# Tuning a nanobody against a LysR-type helix-turn-helix protein

The starting design is a 116-residue nanobody that lays all three CDR loops on its target, an HTH lysR-type domain-containing protein from Actinomycetes. All structures and binding effects here come from computation, not from measurement.

Target sequence: MSLTALRVFRAVAEQGTFTTAAASLGYTQSAVSRQIAAIERVAGAELLERRRDGVRLTAAGRVVMRCAAVVLDEIDATARELSGLPGEAGTVRLG

Starting nanobody: EVKLVESGGGLVQPGGSLRLSCAASGSISRFLYMGWYRQTPGKQRDLVADIVPGGGANYGDSVKGRFTISRDNTKNTVYLQMNSLKPEDTAVYYCYGETYKFQQYWGQGTQVTVSS

The predicted pose of the binder on its target:
């Protein structure tokens, strides 16, 4: 399960549609769909419930979202801590 | 501790409008879902509308086209504009928030009454 797939999954949930998530990430809708399919394959369940107006999390999707939120928050916190180190100029990219 | 504080309920004539507001106070929590449920005596709470940070909204069938939900992510506040109100919209309206970790928060409810 990749960090990219977790970020895409969170973006789809936060935006409410694949189209708006793709726009927010700078990805194509097909790239977003492939990442969602990949994470659903690993989870062994559908994580998003399709509706006429967009998507919502399934029960399994809520489980994965809790994990995604913790993991991505910790990655972001680590990146901020690294950027604050004295005398260390430069770009730090973790995910 | 997170509290949801509703405002804007009251009495209105059929065909009228009301705007509900709900602000999250206490700790700074990020809500994935914010929205409104309503309940009449003897019935379960029914979804009125919910909304995600990016603006994707979901409406109950009976309010679609008449109600509009919006949210201000910087204020952790959700709004419900209720137009073309009908007597069947009379209920206690509960603000609802669900975090990314499945913690659910409910307001105490505000009464909306639609009658002549």
């Amino acid at each position: 399960m990749s960090l990219t797939a977790l970020r895409v999954f969170r973006a789809v949930a936060e935006q409410g549609t694949f189209t708006t998530a793709a726009a927010s990430l700078g990805y194509t809708q097909s790239a977003v769909s492939r990442q969602i399919a990949a994470i659903e394959r690993v989870a062994g369940a559908e994580l998003l419930e399709r509706r006429r107006d967009g998507v919502r999390l399934t029960a399994a999707g809520r489980v994965v979202m809790r994990c995604a939120a913790v993991v991505l928050d910790e990655i972001d916190a680590t990146a901020r801590e690294l950027s604050g180190l004295p005398g260390e100029a430069g770009t730090v990219r973790l995910g | 501790e997170v509290k949801l504080v509703e405002s804007g309920g009251g009495l209105v004539q059929p065909g009228g409008s009301l705007r509900l507001s709900c602000a999250a106070s206490g700790s700074i929590s990020r809500f994935l879902y914010m929205g409104w449920y309503r309940q009449t005596p003897g019935k379960q709470r029914d979804l009125v509308a919910d909304i995600v940070p990016g603006g994707g909204a979901n409406y109950g069938d009976s309010v679609k086209g008449r109600f509009t939900i919006s949210r201000d992510n910087t204020k952790n506040t959700v709004y419900l504009q209720m137009n073309s109100l009908k007597p069947e919209d009379t209920a206690v309206y509960y603000c609802y928030g669900e975090t990314y970790k499945f913690q659910q928060y409910w307001g105490q409810g505000t009464q909306v009454t639609v009658s002549s």

Numbering runs sequentially along each chain and follows no antibody scheme.

The binder's Arg30, Leu32, Val52, Pro53, Gly54 and Tyr100 gather around Glu14 on a target helix. Its Tyr33 and Asp50 meet a target strand at Arg56 and Leu57. In CDR3, Glu98, Lys101 and Phe102 face another target helix at Arg62 and Arg66. Each candidate is built from, and compared with, the best design so far, called the parent.

## The loops around the target's Glu14 and Arg56

Q: Does V52H, in CDR2, give a predicted binder at least as good as the parent?

A: No, it falls far short. The binder's Val52 packs against the target's Glu14 and Gln15, but with histidine the complex cannot be modelled reliably. A larger, polar ring may not fit where the compact valine sits.

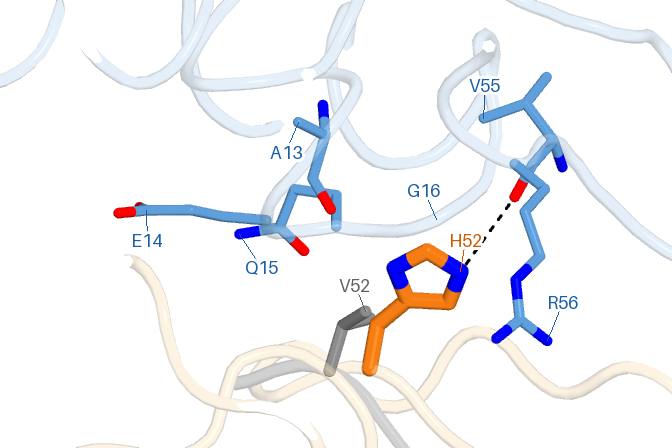
V52H near the target's Glu14, Gln15 and Arg56, with the old side chain gray, the new one orange and target residues blue. These views use one predicted model apiece and draw its polar contacts as dashes; the description keeps to bonds found in a majority of the models.

Q: What do Y33K in CDR1 and Y100N in CDR3 together do to predicted affinity?

A: They lower it sharply. The binder's Tyr33 rests on the target's Arg56 and hydrogen-bonds to the Leu57 backbone, while Tyr100 touches Arg10, Glu14, Met65 and Ala69 and hydrogen-bonds to Glu14. Without these rings no dependable binding arrangement emerges, and neither replacement can be singled out.

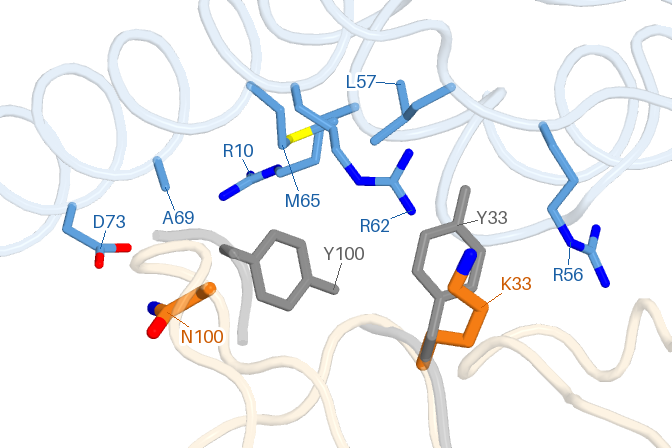
Y33K and Y100N laid onto the parent's pose, near the target's Arg10, Arg56, Leu57 and Met65.

Q: Which way does modelled binding move with L32R in CDR1 and F102Y in CDR3?

A: Steeply downward. In the parent, Leu32 leans on the target's Glu14 and Phe102 on its Arg62. The candidate's placement is too uncertain to interpret. Both replacements add polarity where nonpolar side chains sat, and either could be responsible.

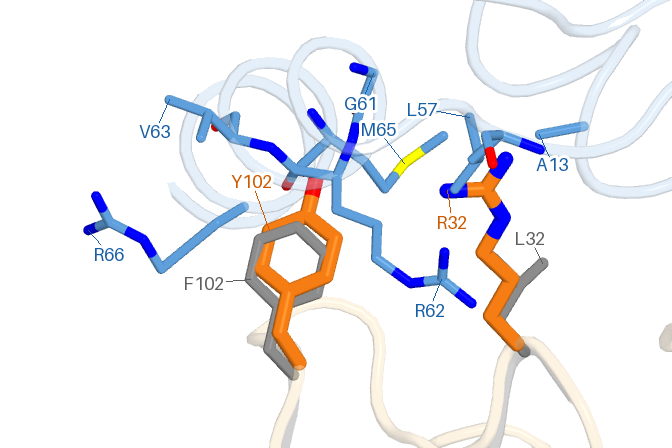
L32R and F102Y laid onto the parent's pose, near the target's Ala13, Leu57 and Arg62.

Q: Would dropping V52N mean missing a better predicted binder?

A: No, binding is expected to decline greatly. Asparagine only grazes the target's Ala13, Glu14, Gly16 and Val55, and the binder's Tyr33 loses its hydrogen bond. New contacts from Lys101 to the target's Ala69 and Val70 do not compensate. Asparagine is close to valine in size, so polarity or shape probably matters too.

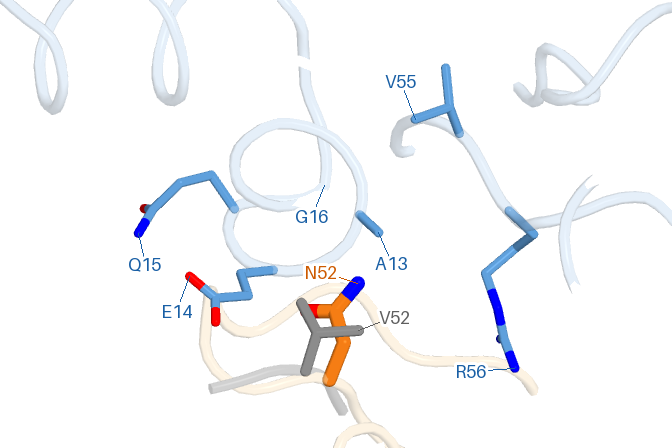
V52N beside the target's Ala13, Glu14, Gly16 and Val55.

Q: Is the candidate with Y33R and K101G expected to equal the parent or beat it?

A: No, it falls short. The binder's Arg33 still lies against the target's Arg56, but brings positive charges together and lacks tyrosine's hydrogen bond to Leu57. Gly101 keeps little of lysine's contact with the target's Arg66. Repulsion and lost packing may both contribute.

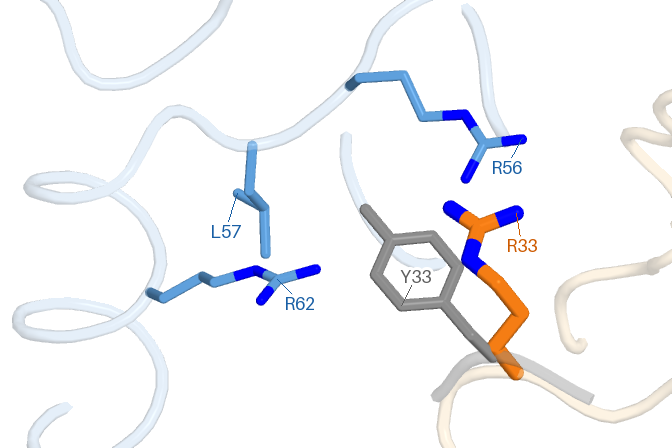
Y33R with the target's Arg56, Leu57 and Arg62.

Q: How does predicted affinity respond to R30Y, in CDR1, together with V52N?

A: It drops. The binder's Arg30 forms a salt bridge with the target's Glu14, whereas Tyr30 finds no lasting partner. Asn52 again sits loosely, and Tyr33 again loses its hydrogen bond. Since V52N alone already does badly, this pair cannot tell us what the salt bridge is worth.

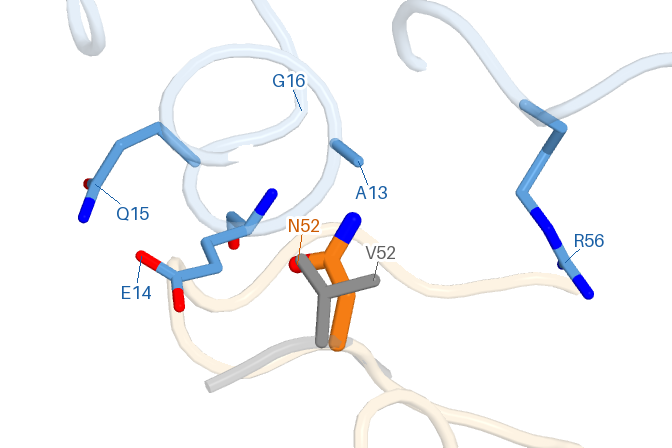
V52N near the target's Ala13, Glu14, Gln15 and Gly16.

## CDR2 along the helix end and strand

Q: In which direction does V52I shift computed binding?

A: Upward, and this candidate becomes the parent. Isoleucine keeps valine's contact with the target's Glu14 and trades Gln15 for Arg56. The binder's Lys101 also reaches the target's Val70, although Tyr33 gives up its hydrogen bond. Unlike histidine and asparagine, isoleucine is branched and nonpolar, which plausibly suits the hydrocarbon stems of these charged target residues.

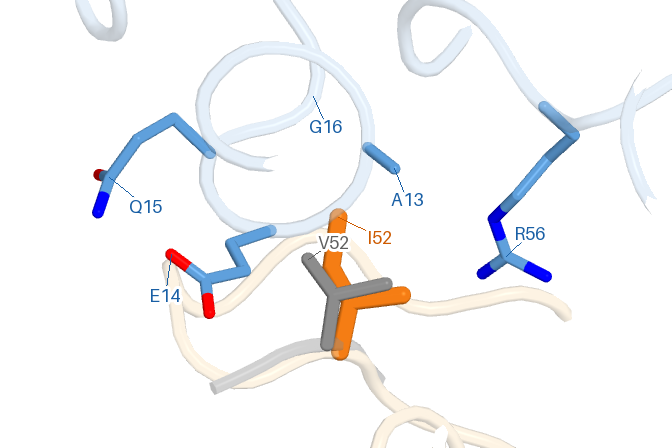
V52I among the target's Glu14, Gln15 and Arg56.

Q: If we pass over A57K, do we lose a better predicted binder?

A: No, modelled binding declines. The binder's Ala57 only brushes the target's Asp53 and Arg56. Lys57 gains backbone hydrogen bonding with the target's Arg51 and Asp53, and Lys101 forms a salt bridge with its Asp73. These gains leave the decline unexplained.

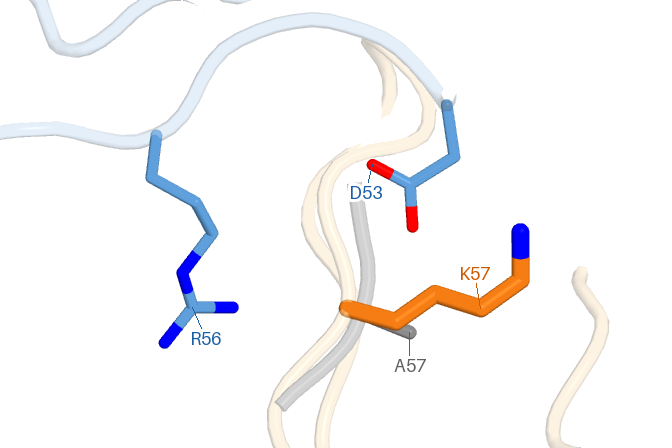
A57K near the target's Asp53 and Arg56, with the old binder laid onto the new pose.

Q: Does G54E keep predicted binding at least at the parent's level?

A: No, it falls below. Glu54 retains glycine's main-chain hydrogen bond with the target's Glu14 and adds packing on Glu14 and Gln15, while the binder's Tyr33 recovers its hydrogen bond. The cost may come from placing one acid near another, or from losing glycine's backbone freedom.

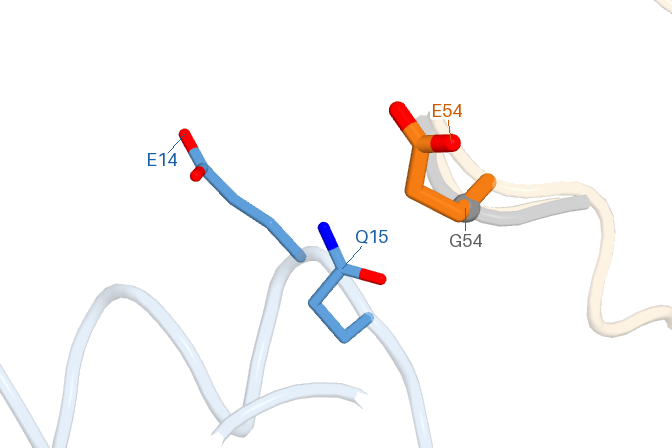
G54E beside the target's Glu14 and Gln15.

## CDR3 against the helices

Q: What does Y100F do to expected affinity?

A: It lowers it greatly. Phenylalanine still rests on the target's Arg10 and Glu14 and also touches Met65, but cannot make tyrosine's hydrogen bond to Glu14. The binder's Ile52 loses the target's Arg56, while Lys101 pairs with Asp73. Only a hydroxyl has been removed, so its bond is probably a key anchor.

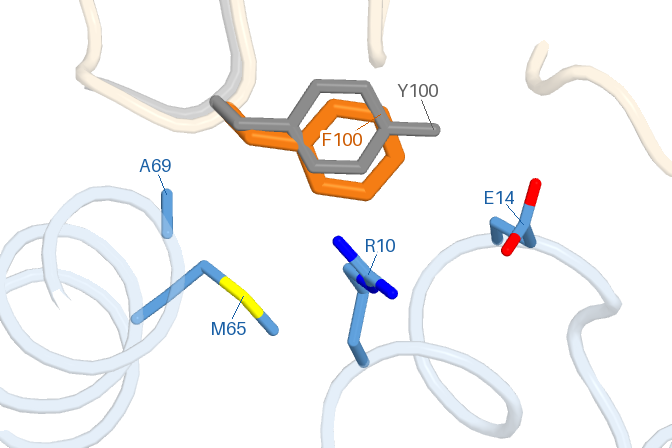
Y100F with the target's Arg10, Glu14, Met65 and Ala69.

Q: Where does modelled binding go with E98W?

A: Downward. The binder's Glu98 forms a salt bridge with the target's Arg62, and tryptophan makes no stable contact in its place. Tyr33 regains its hydrogen bond, but the lost charge pair apparently matters more.

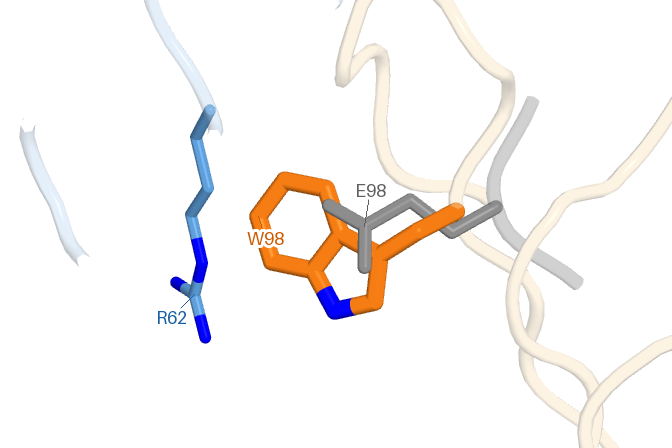
E98W near the target's Arg62.

Q: Would leaving out F102W cost us a better predicted binder?

A: Yes, it is expected to bind better and becomes the parent, keeping Ile52. Phe102 lies on the target's Leu57, Arg62 and Met65, whereas Trp102 covers Ala59, Arg62 and Val63. The binder's Leu32 now touches the target's Leu57, Tyr33 hydrogen-bonds to that residue's backbone, and Glu98 packs against Arg62, though Lys101 leaves Val70. The broader ring seems to suit this helix face and help its neighbours settle.

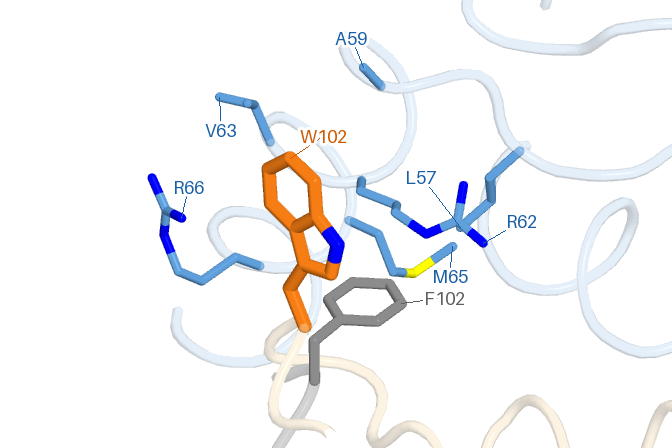
F102W against the target's Leu57, Ala59, Arg62, Val63 and Met65.

## CDR2 beside the target's Arg56

Q: Does D50Q at least match the parent in predicted binding?

A: No, it falls far short. The binder's Asp50 makes a salt bridge with the target's Arg56, and with glutamine no trustworthy model of the complex results. The longer, neutral side chain cannot pair charges, which suggests that this bridge helps position the nanobody.

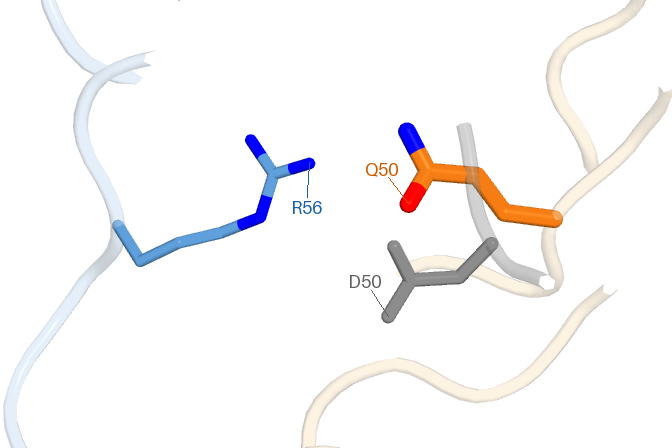
D50Q near the target's Arg56.

Q: What happens to computed affinity with G56N and N58Y?

A: It stays about the same, so the parent is retained. The binder's Gly56 has a backbone hydrogen bond with the target's Arg56, while Asn56 bonds instead to the Asp53 backbone. Tyr58, like Asn58, only skims the target. The binder's Ile52 loses the target's Arg56, and Lys101 shifts from Arg66 to Val70. Gains and losses may cancel.

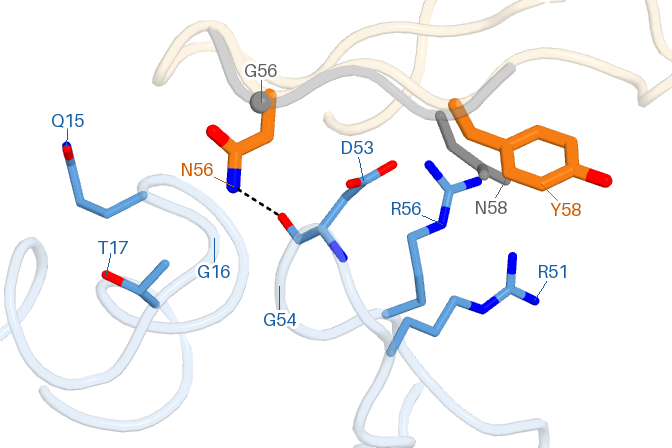
G56N and N58Y near the target's Arg51, Asp53 and Arg56.

Q: Which way does P53L move predicted binding?

A: Downward. Leucine touches the target's Glu14 just as proline does, and the binder's Ile52, Gly54 and Ala57 pick up contacts. However, its Leu32 comes away from the target's Ala13, Glu14 and Leu57. Proline's small, rigid ring may hold CDR2 in a shape that lets CDR1 sit properly.

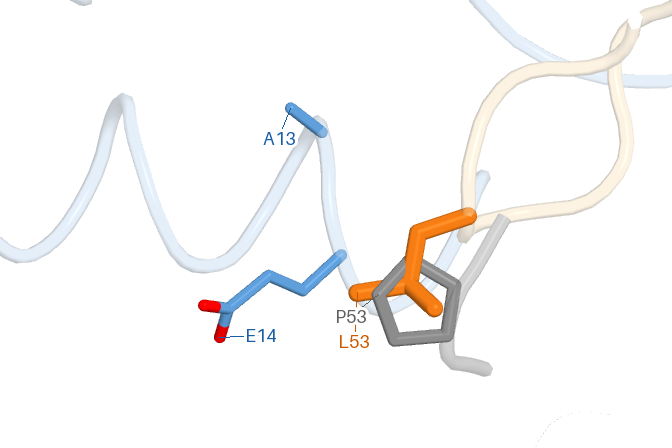
P53L beside the target's Ala13 and Glu14.

Q: Would skipping I52V with G56N mean overlooking a better predicted binder?

A: Yes, modelled binding improves, and this becomes the parent. Ile52 was resting on the target's Arg56, and Val52 touches Glu14 and Gln15 as well. Asn56 keeps glycine's backbone bond to Arg56, adds a side-chain bond to it, bonds to the Asp53 backbone and packs on Gly16. In the binder's framework, Lys64 gains a salt bridge with the target's Asp53. The smaller valine may let asparagine settle, but neither replacement is tested alone on this parent, so the credit belongs to the pair.

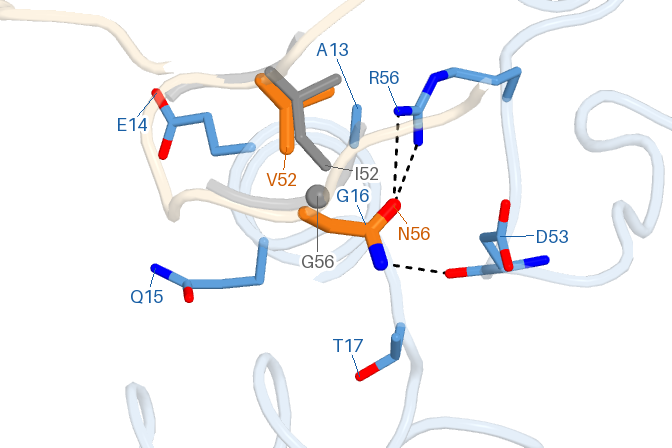
I52V and G56N among the target's Glu14, Gln15, Gly16, Asp53 and Arg56.

## CDR1 between helix and strand

Q: Is the L32P candidate predicted to bind at least as well as the parent?

A: No, it falls far short. The binder's Leu32 spans the target's Ala13, Glu14 and Leu57, while proline holds no consistent contact. Tyr100 gains the target's Ala69 but loses Arg10 and a main-chain hydrogen bond with Arg66. Proline probably lacks the reach and may also distort the loop.

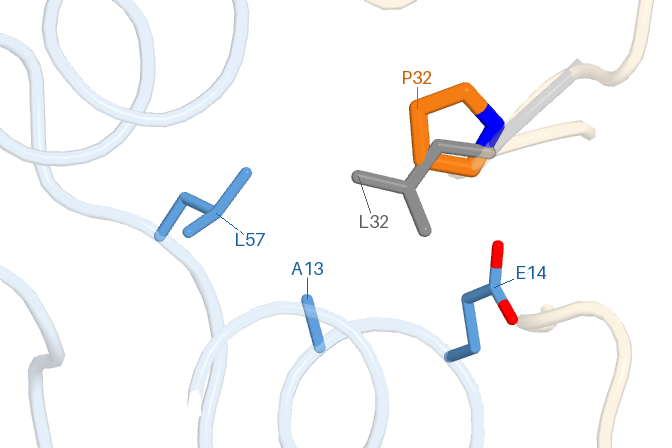
L32P near the target's Ala13, Glu14 and Leu57.

## What the target wants from a binder

The best design overall differs from the start by G56N and F102W, with position 52 back at valine. It is predicted to bind far better than the start, and its interface is modelled with confidence.

Final nanobody: EVKLVESGGGLVQPGGSLRLSCAASGSISRFLYMGWYRQTPGKQRDLVADIVPGGNANYGDSVKGRFTISRDNTKNTVYLQMNSLKPEDTAVYYCYGETYKWQQYWGQGTQVTVSS

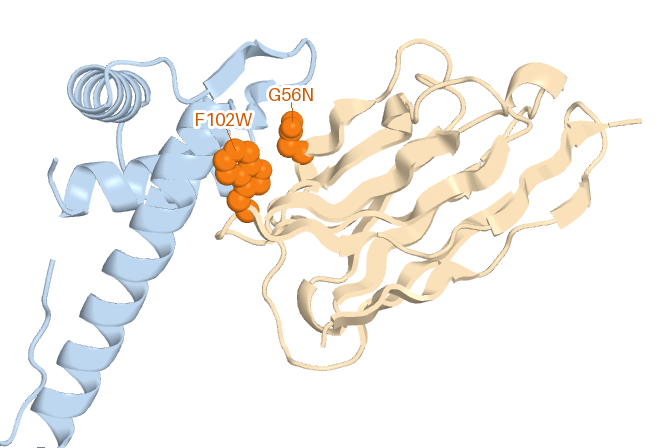
The final complex, with the target pale blue, the binder pale orange and side chains that differ from the start as orange spheres.

Around the target's Glu14, the predictions favor a hydroxyl-bearing tyrosine at binder position 100, leucine at 32, valine or isoleucine at 52, and proline and glycine at 53 and 54. They favor acids opposite the target's arginines, with Asp50 facing Arg56 and Glu98 facing Arg62. Tryptophan at 102 suits the helix face at Ala59, Arg62 and Val63, and Asn56, alongside Val52, supplies hydrogen bonds to the target's Asp53 and Arg56. The binder's Arg30, Tyr33 and Lys101 also sit in the interface, but are replaced only in pairs, so their individual worth is uncertain.

The predictions disfavor polar side chains at 52, proline at 32, leucine at 53, glutamate at 54, lysine at 57, and removing either the charges at 50 and 98 or the hydroxyl at 100. Added contacts alone do not reliably make a better predicted binder.